Designing a minibinder against a bacterial PilZ domain protein

The target was a bacterial protein containing a PilZ domain, with this sequence: MDKRKSPGKGGKERIIDLNSYRKNKNEEKRREYERVIFNRVLGVYSFAEKDGLTHVEVVDVSFSGLRFREEHPENPFKAAQKIALRFYFTPNTYLRVVVEVKRAIPFDENGRSGLEYGCEIDKNTKSYEVINQLVSFMYKYAEIACQDSHPPMIWF

The starting binder was a helical protein of 86 residues: MSIKEELKIMRERLSYVKKKLEENGSVKVDDLYSYFKGEELGPFGRAFAEFFIALAESDMSKEEKEELLDKIETFLDNLEEYFEEQ

The two are predicted to dock like this:
């Protein structure tokens, strides 16, 4: 019996609205699963003609947007720039997802630094429907996992 | 193995899991291990196999499991179409 789950450390927070609290926990769980999928199971890369493929860290993905990080980019992407991201499923197979950069914000965490980009996903691409369905699954999974006392472990 | 062959195996596994859930109201882990044997998939396919194992172990209701499996099926449909249209 491995009871690693202890009562939360949240001692002083007041829950004003149970529905808002549950929605916040669902979002946290969803983002955890998204980070595993996009950063550990898949490989996500940005493609630039000058720099080629650069591995990126996905922060989150939603129905219309995504955030990703580049460590110390030599040629930072700029607002309004459209870029291609590659979501590799095998070494030779990927989805090409076009995004438009809306903002770039510095990050400095855990000894790593660079730029975090907030992007909108181009819905006029063939890959949008694939990403959209994956996101839909992740939303539903997170909703159920927050209610389950022994939620399934996501992806290894 | 090609992505088309991996996706075919993943869909066969999905269909098997849905069938067992419909027939029995639940999915037994031992049945999944027996059915999945002998075919090694890449990281993405293995992640789906592990998801099916975790789903079988979970205390989610039959309806909740069916809803998740339906969303996975739609995702696979779109992914297969994407790679066929390349």
């Amino acid at each position: 019996m491995d009871k690693r789950k202890s009562p939360g450390k949240g001692g002083k927070e007041r829950i004003i609205d149970l529905n808002s609290y549950r929605k916040n926990k669902n979002e946290e769980k969803r983002r955890e699963y998204e980070r595993v999928i996009f950063n550990r199971v898949l490989g996500v890369y940005s493609f630039a003609e000058k720099d080629g493929l650069t591995h990126v860290e996905v922060v989150d993905v939603s129905f219309s947007g995504l955030r990703f990080r580049e460590e110390h980019p030599e040629n930072p992407f700029k607002a309004a720039q459209k870029i291609a991201l590659r979501f590799y499923f095998t070494p030779n197979t990927y989805l090409r997802v076009v995004v438009e950069v809306k903002r770039a914000i510095p990050f400095d965490e855990n000894g790593r630094s660079g730029l975090e980009y907030g992007c909108e996903i181009d819905k006029n691409t063939k890959s949008y429907e694939v990403i959209n369905q994956l996101v839909s699954f992740m939303y539903k999974y997170a909703e159920i996992a927050c209610q389950d006392s022994h939620p399934p472990m996501i992806w290894f | 193995m090609s992505i088309k062959e991996e996706l075919k195996i993943m869909r066969e596994r999905l269909s098997y899991v849905k069938k067992k859930l419909e027939e029995n109201g639940s999915v037994k882990v031992d049945d999944l291990y027996s059915y999945f044997k002998g075919e090694e998939l890449g990281p993405f396919g293995r992640a789906f196999a592990e998801f099916f194992i975790a789903l079988a172990e979970s205390d989610m209701s039959k309806e909740e499991k069916e809803e998740l499996l339906d969303k996975i099926e739609t995702f696979l449909d779109n992914l297969e179409e994407y790679f066929e249209e390349q």

The site had a largely hydrophobic middle, formed by the target's Val41, Val130, Leu134, Phe137, Tyr141 and Ile144. Strands carrying Phe89 to Arg96 lay on one side, and a loop carrying Asp148 to Trp155 on the other. All structures and binding changes described here were computed by a predictive model, and none was measured. Mutations were always in the binder, and the residues they touched were the target's. The starting binder was the first lead.

Design 1 combined I3K, K4M and F75L. The binder's Ile3 had rested on Phe89, Thr90 and Thr93, and its Phe75 on Val130, Gln133 and Leu134, while Lys4 had no lasting contact. The modelled interface deteriorated sharply, and no reliable binding arrangement emerged. Placing a charge against the target's Phe89 may have been costly, but the three effects could not be separated.

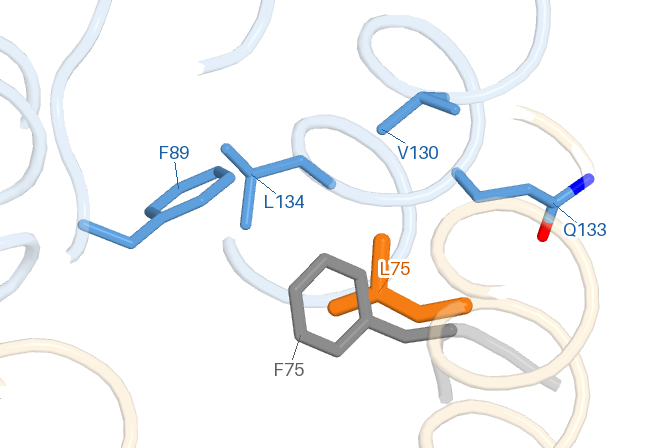
F75L near the target's Phe89, Val130, Gln133 and Leu134, with the old side chain gray, the new one orange and target residues blue. Throughout, dashed lines are the polar contacts of just the one model drawn; the discussion ignores those that don't recur across predictions.

Design 2 carried F51V, A54K and L68R. Phe51 had touched the target's Phe137 and Tyr141, Ala54 its Pro152, and Leu68 its Phe137, Lys140, Tyr141 and Ile144. The predicted loss was large, and the binder could not be placed with confidence. Removing a central ring while adding a positive charge beside the target's Lys140 was a plausible cause.

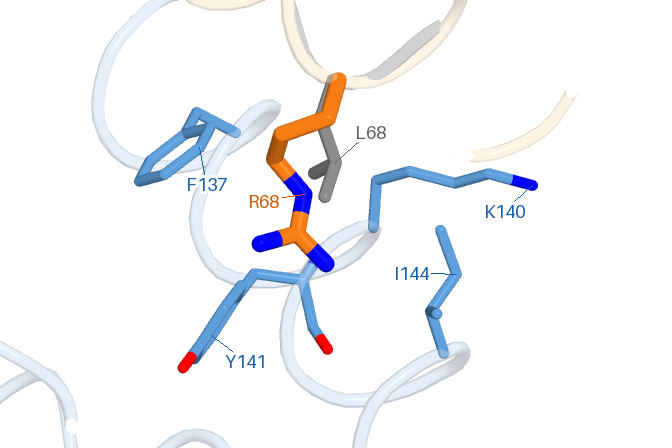
L68R laid onto the lead's pose, with the target's Phe137, Lys140, Tyr141 and Ile144.

Design 3 introduced L68K, F83H and E85P. Leu68 had the same four partners, Phe83 lay against the target's Thr93 and Tyr94, and Glu85 grazed its Lys126. Predicted affinity fell. The binder shifted, with His83 on Phe89 and Thr93 and Pro85 brushing Asn92 and Thr93. The new Lys68 sat close to the target's Lys140, suggesting repulsion where there had been hydrophobic packing.

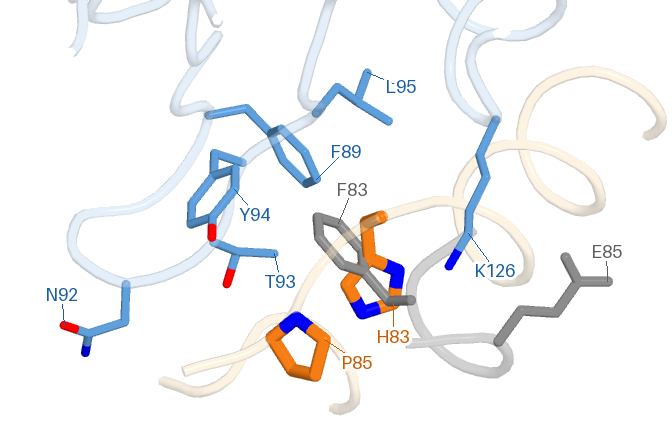
F83H and E85P with the target's Phe89, Asn92, Thr93, Tyr94 and Lys126.

Design 4 made the mutations E64F, N78D and Y82F. Glu64 had touched the target's Ile144, and Asn78 had met Val130 and hydrogen-bonded to the backbone of Glu129. Tyr82 had nestled among Leu95, Lys126, Ser127 and Val130, with a hydrogen bond to the backbone of Arg96. The set was predicted to be very damaging and gave no trustworthy pose. Losing the tyrosine hydroxyl, or bringing an acid near the target's Glu129, could each have contributed.

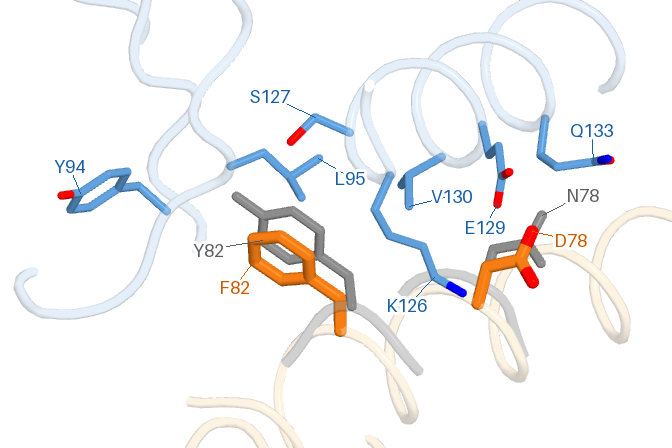
Y82F and N78D with the target's Leu95, Lys126, Ser127, Glu129 and Val130.

Design 5 brought together I3Y, L55M and E67Y. Ile3 had covered the target's Phe89, Thr90 and Thr93, Leu55 had skimmed Pro152, and Glu67 had formed a salt bridge with Lys140. The complex was predicted to be strongly destabilized, and its geometry was uncertain. The salt bridge was necessarily gone, and a hydroxyl at position 3 may have been hard to bury.

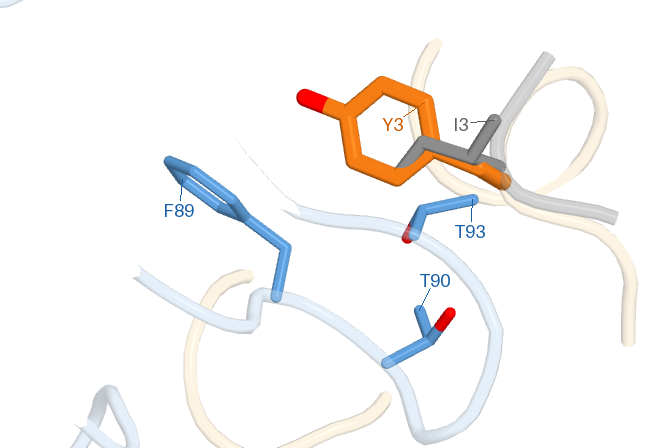
I3Y with the target's Phe89, Thr90 and Thr93.

Design 6 contained E6D, Y82I and F83Y. Glu6 had only just reached the target's Thr90, Tyr82 had held its pocket beside Leu95, and Phe83 had touched Thr93 and Tyr94. Predicted affinity fell steeply, again without a dependable pose. Isoleucine lacks both the reach and the hydroxyl of tyrosine, making position 82 a reasonable suspect.

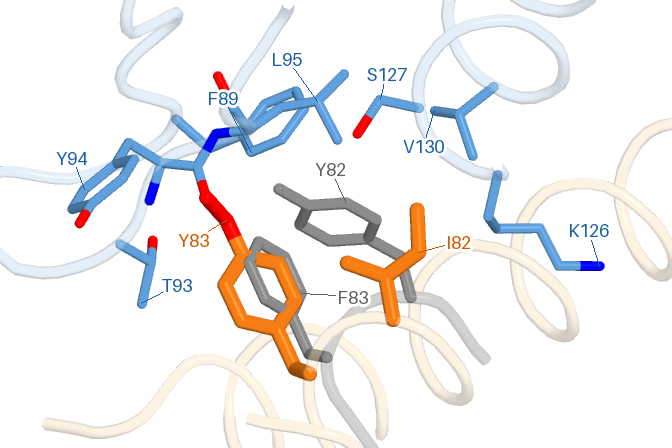
Y82I and F83Y with the target's Thr93, Tyr94, Leu95, Lys126 and Val130.

Design 7 combined F51V, A54L and S58Y. Phe51 had lain on the target's Phe137 and Tyr141, while Ala54 and Ser58 had both touched Pro152. The modelled interface deteriorated. Leu54 reached Tyr141, and Tyr58 reached Tyr141, Ala145 and Ile154, but Val51 kept only Phe137. The added bulk at the edge perhaps could not compensate for a smaller side chain in the middle.

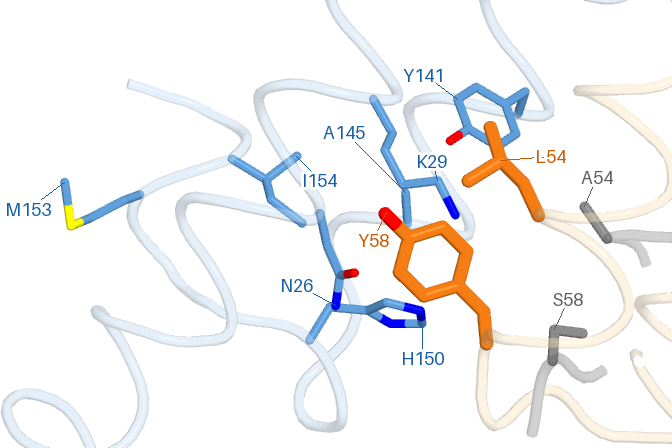
S58Y and A54L with the target's Tyr141, Ala145, His150 and Ile154.

Design 8 had one mutation, I3F, at the residue touching the target's Phe89, Thr90 and Thr93. It was predicted to be advantageous, and this design became the current lead. Phe3 kept the same three partners, although the binder's Leu79 lost contact with Val130. A flat, nonpolar ring probably covered this patch better than isoleucine, without the charge or hydroxyl tried there earlier.

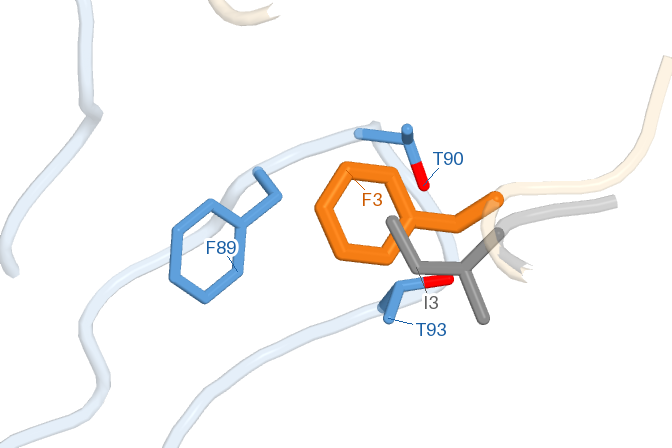
I3F with the target's Phe89, Thr90 and Thr93.

Design 9 added L68Q, F75L and E85S. In the current lead, Leu68 touched the target's Phe137, Lys140, Tyr141 and Ile144, Phe75 touched Val130, Gln133 and Leu134, and Glu85 formed a salt bridge with Lys126. The modelled interface improved, and all three were carried forward. Gln68 touched only Lys140, Ser85 grazed Lys126, and Leu75 traded Val130 for Phe137. The binder also shifted, bringing its Phe44 onto Leu134 and its Phe48 onto Phe137. This repacking may have outweighed the lost contacts, and neutral glutamine presumably suited the neighborhood of Lys140 better than lysine or arginine. Evidently F75L had not been enough by itself to rule out a good fit in design 1.

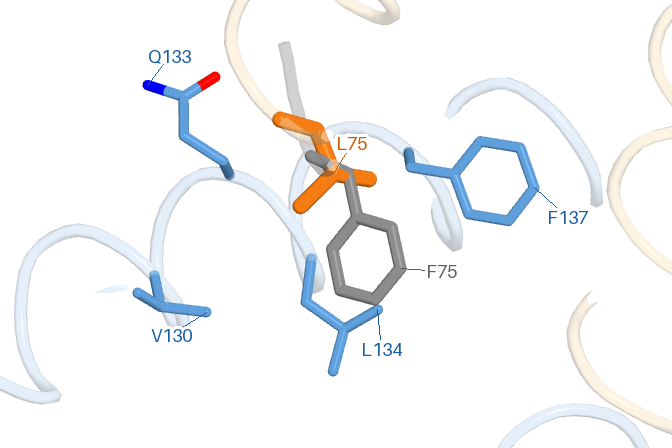
F75L with the target's Val130, Gln133, Leu134 and Phe137.

Design 10 paired A47L with A54L. In the current lead, Ala47 touched only the target's Val41, and Ala54 only its Ile144. Predicted affinity rose, and both leucines were kept. Leu47 spanned Ile37, Val41, Phe137 and Tyr141, while Leu54 spanned Tyr141, Ile144, Ala145 and Asp148. The larger side chains probably filled space that the alanines had left empty. A54L had also appeared in design 7, but with different companions and without the ring at position 51.

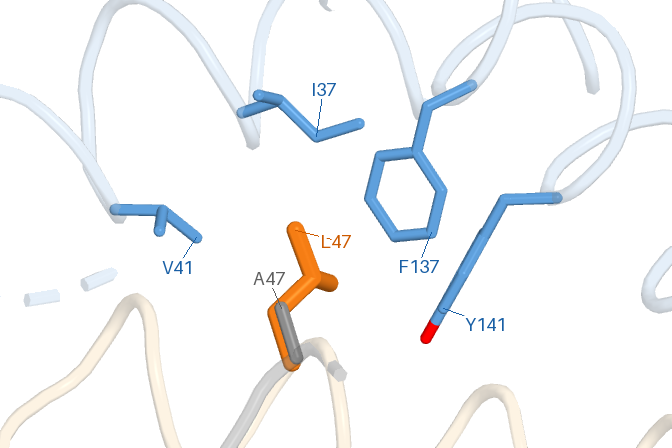
A47L with the target's Ile37, Val41, Phe137 and Tyr141.

Design 11 carried Y33Q and F83N. Tyr33 had no persistent partner, and Phe83 now lay on the target's Phe89, Thr93 and Tyr94. The pair was predicted to be tolerated, with no real gain, so the current lead stayed. Gln33 made no lasting contact, and Asn83 merely brushed Thr93. The ring at position 83 thus seemed dispensable, although new contacts elsewhere may have offset its removal.

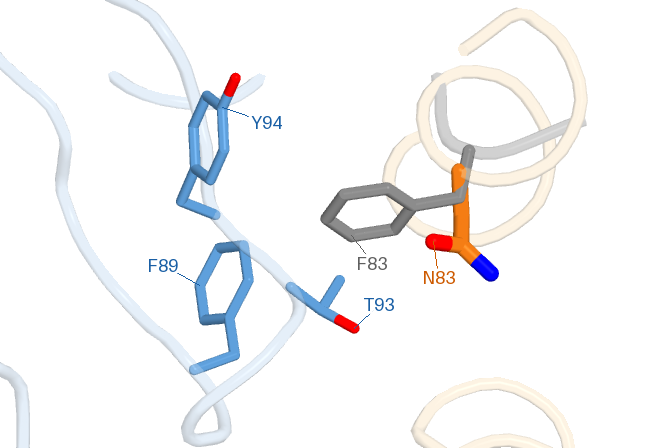
F83N with the target's Phe89, Thr93 and Tyr94.

Design 12 introduced R46A and F48Y. Arg46 had grazed the target's Phe156, and Phe48 had leaned on Phe137. Predicted affinity was essentially unchanged, and neither mutation was kept. Ala46 skimmed Ile154 and Tyr48 drew back from Phe137, while the binder's Phe44 picked up Leu42, Phe137 and Met138. One ring may have taken over the role of another.

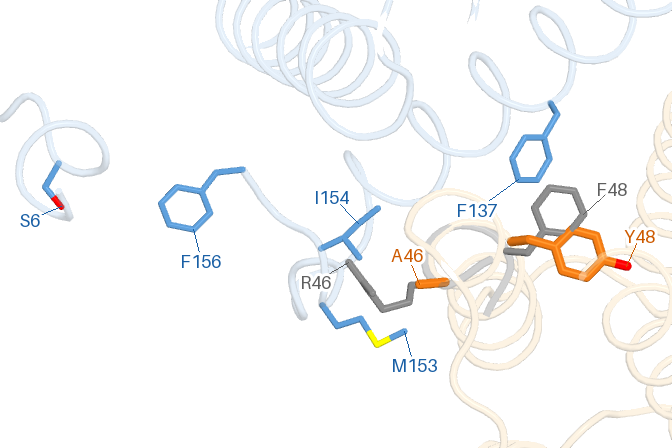
R46A and F48Y with the target's Phe137, Ile154 and Phe156.

Design 13 tested E50T alone. Glu50 had lain against the target's Tyr141 and hydrogen-bonded to it. The modelled interface was about as good as before, and the current lead was retained. Thr50 touched Tyr141 and Trp155, and the binder's Arg46 also reached Trp155. The added packing apparently balanced the lost hydrogen bond.

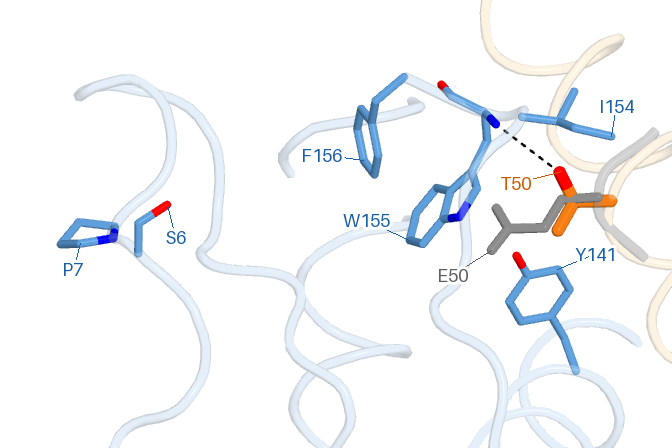
E50T with the target's Tyr141, Ile154 and Trp155.

Design 14 combined F48Y, F51Q and K71R. Phe48 had touched the target's Phe137, Phe51 now covered Phe137, Lys140, Tyr141 and Ile144, and Lys71 had hardly reached Gln133. The result was a predicted loss. Tyr48 stayed on Phe137 and Arg71 moved against Lys140, but Gln51 kept only Phe137 and Tyr141, and the binder's Leu54 and Met60 also lost contacts. Since F48Y had been tolerated in design 12, the likelier causes were the missing ring at 51 and the arginine beside the target's lysine.

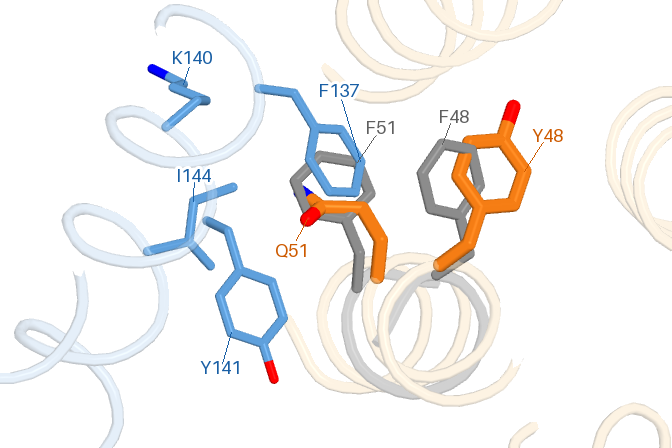
F51Q and F48Y with the target's Phe137, Lys140, Tyr141 and Ile144.

Design 15 paired F44Q with L47R. Phe44 had touched the target's Val41, Phe89 and Leu134, and Leu47 its Ile37, Val41, Phe137 and Tyr141. These mutations were predicted to destabilize the complex. Gln44 and Arg47 hydrogen-bonded to the backbones of Leu42 and Val41, respectively, but gave up packing that included Leu134, Ile37 and Phe137. On so greasy a surface, new hydrogen bonds probably could not repay the loss of hydrophobic burial.

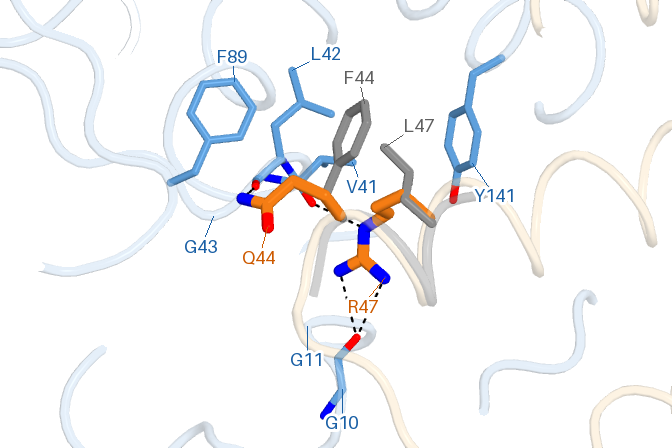
L47R and F44Q with the target's Val41, Leu42, Phe89 and Tyr141.

Design 16 contained P43Y, L75Y and Y82W. Pro43 had touched the target's Val41, and Leu75 its Gln133, Leu134 and Phe137, while Tyr82 still held its pocket and its bond to Arg96. The modelled interface deteriorated severely. Tyr43 stayed on Val41, Tyr75 exchanged Phe137 for Val130, and Trp82 lost both Lys126 and the hydrogen bond. The binder's Phe44 and Leu79 lost packing too, suggesting that the bulkier rings held the surfaces apart.

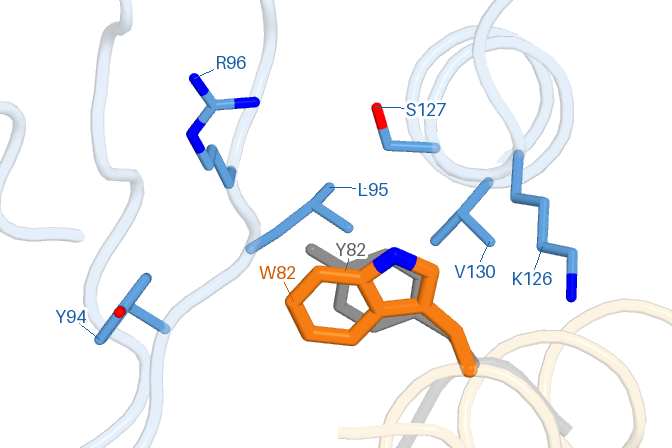
Y82W with the target's Leu95, Arg96, Lys126, Ser127 and Val130.

Design 17 introduced P43K, E57R and N78A. Pro43 had rested on the target's Val41, Glu57 had sat near the like-charged Asp148, and Asn78 had only brushed Glu129, Val130 and Gln133. A predicted gain followed, and this design became the current lead. Lys43 kept Val41 and hydrogen-bonded to the backbone of Arg40. Arg57 formed a salt bridge with Asp148 and a hydrogen bond to the backbone of His150, and Ala78 settled against Glu129 and Val130. Turning repulsion into attraction was an appealing explanation, although any of the three could have helped.

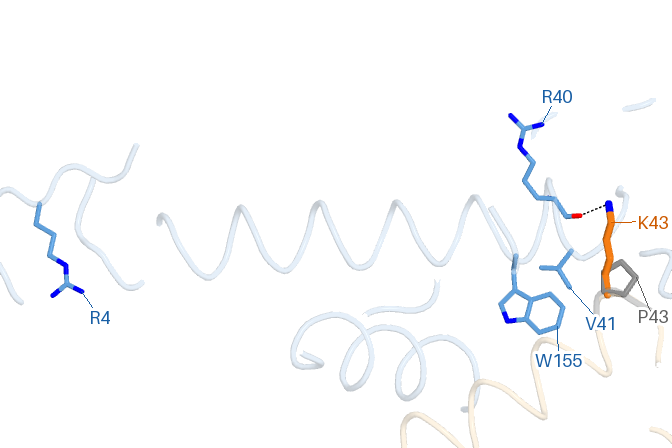
P43K with the target's Arg40, Val41 and Trp155.

Design 17 was the best overall, with a confidently modelled interface and a large predicted gain over the start. It carried I3F, P43K, A47L, A54L, E57R, L68Q, F75L, N78A and E85S, giving this sequence: MSFKEELKIMRERLSYVKKKLEENGSVKVDDLYSYFKGEELGKFGRLFAEFFILLARSDMSKEEKEEQLDKIETLLDALEEYFESQ

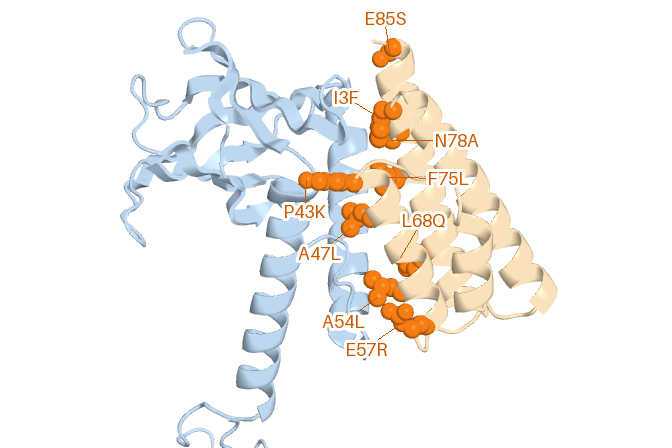
The final complex, with the target pale blue, the binder pale orange and the side chains that differ from the start as orange spheres.

The predictions favored a hydrophobic core in the binder, with Phe44, Leu47, Phe51, Leu54 and Leu75 covering the target's Val41, Leu134, Phe137, Tyr141 and Ile144. On the strand side they favored Phe3 against the target's Phe89, and Tyr82 beside its Leu95, bonded to the backbone of Arg96. At the rim, the preferred binder had Arg57 facing Asp148, Lys43 reaching the backbone of Arg40, neutral Gln68 beside Lys140, and a small alanine at 78. Binder positions 33, 46, 48, 50 and 83 appeared more forgiving.

The predictions disfavored designs that replaced the binder's Phe51 or Tyr82, put polar side chains at 44 and 47, or placed a positive charge near the target's Lys140. Most of these lessons came from grouped mutations, and I3F was the only predicted gain traced to a single change.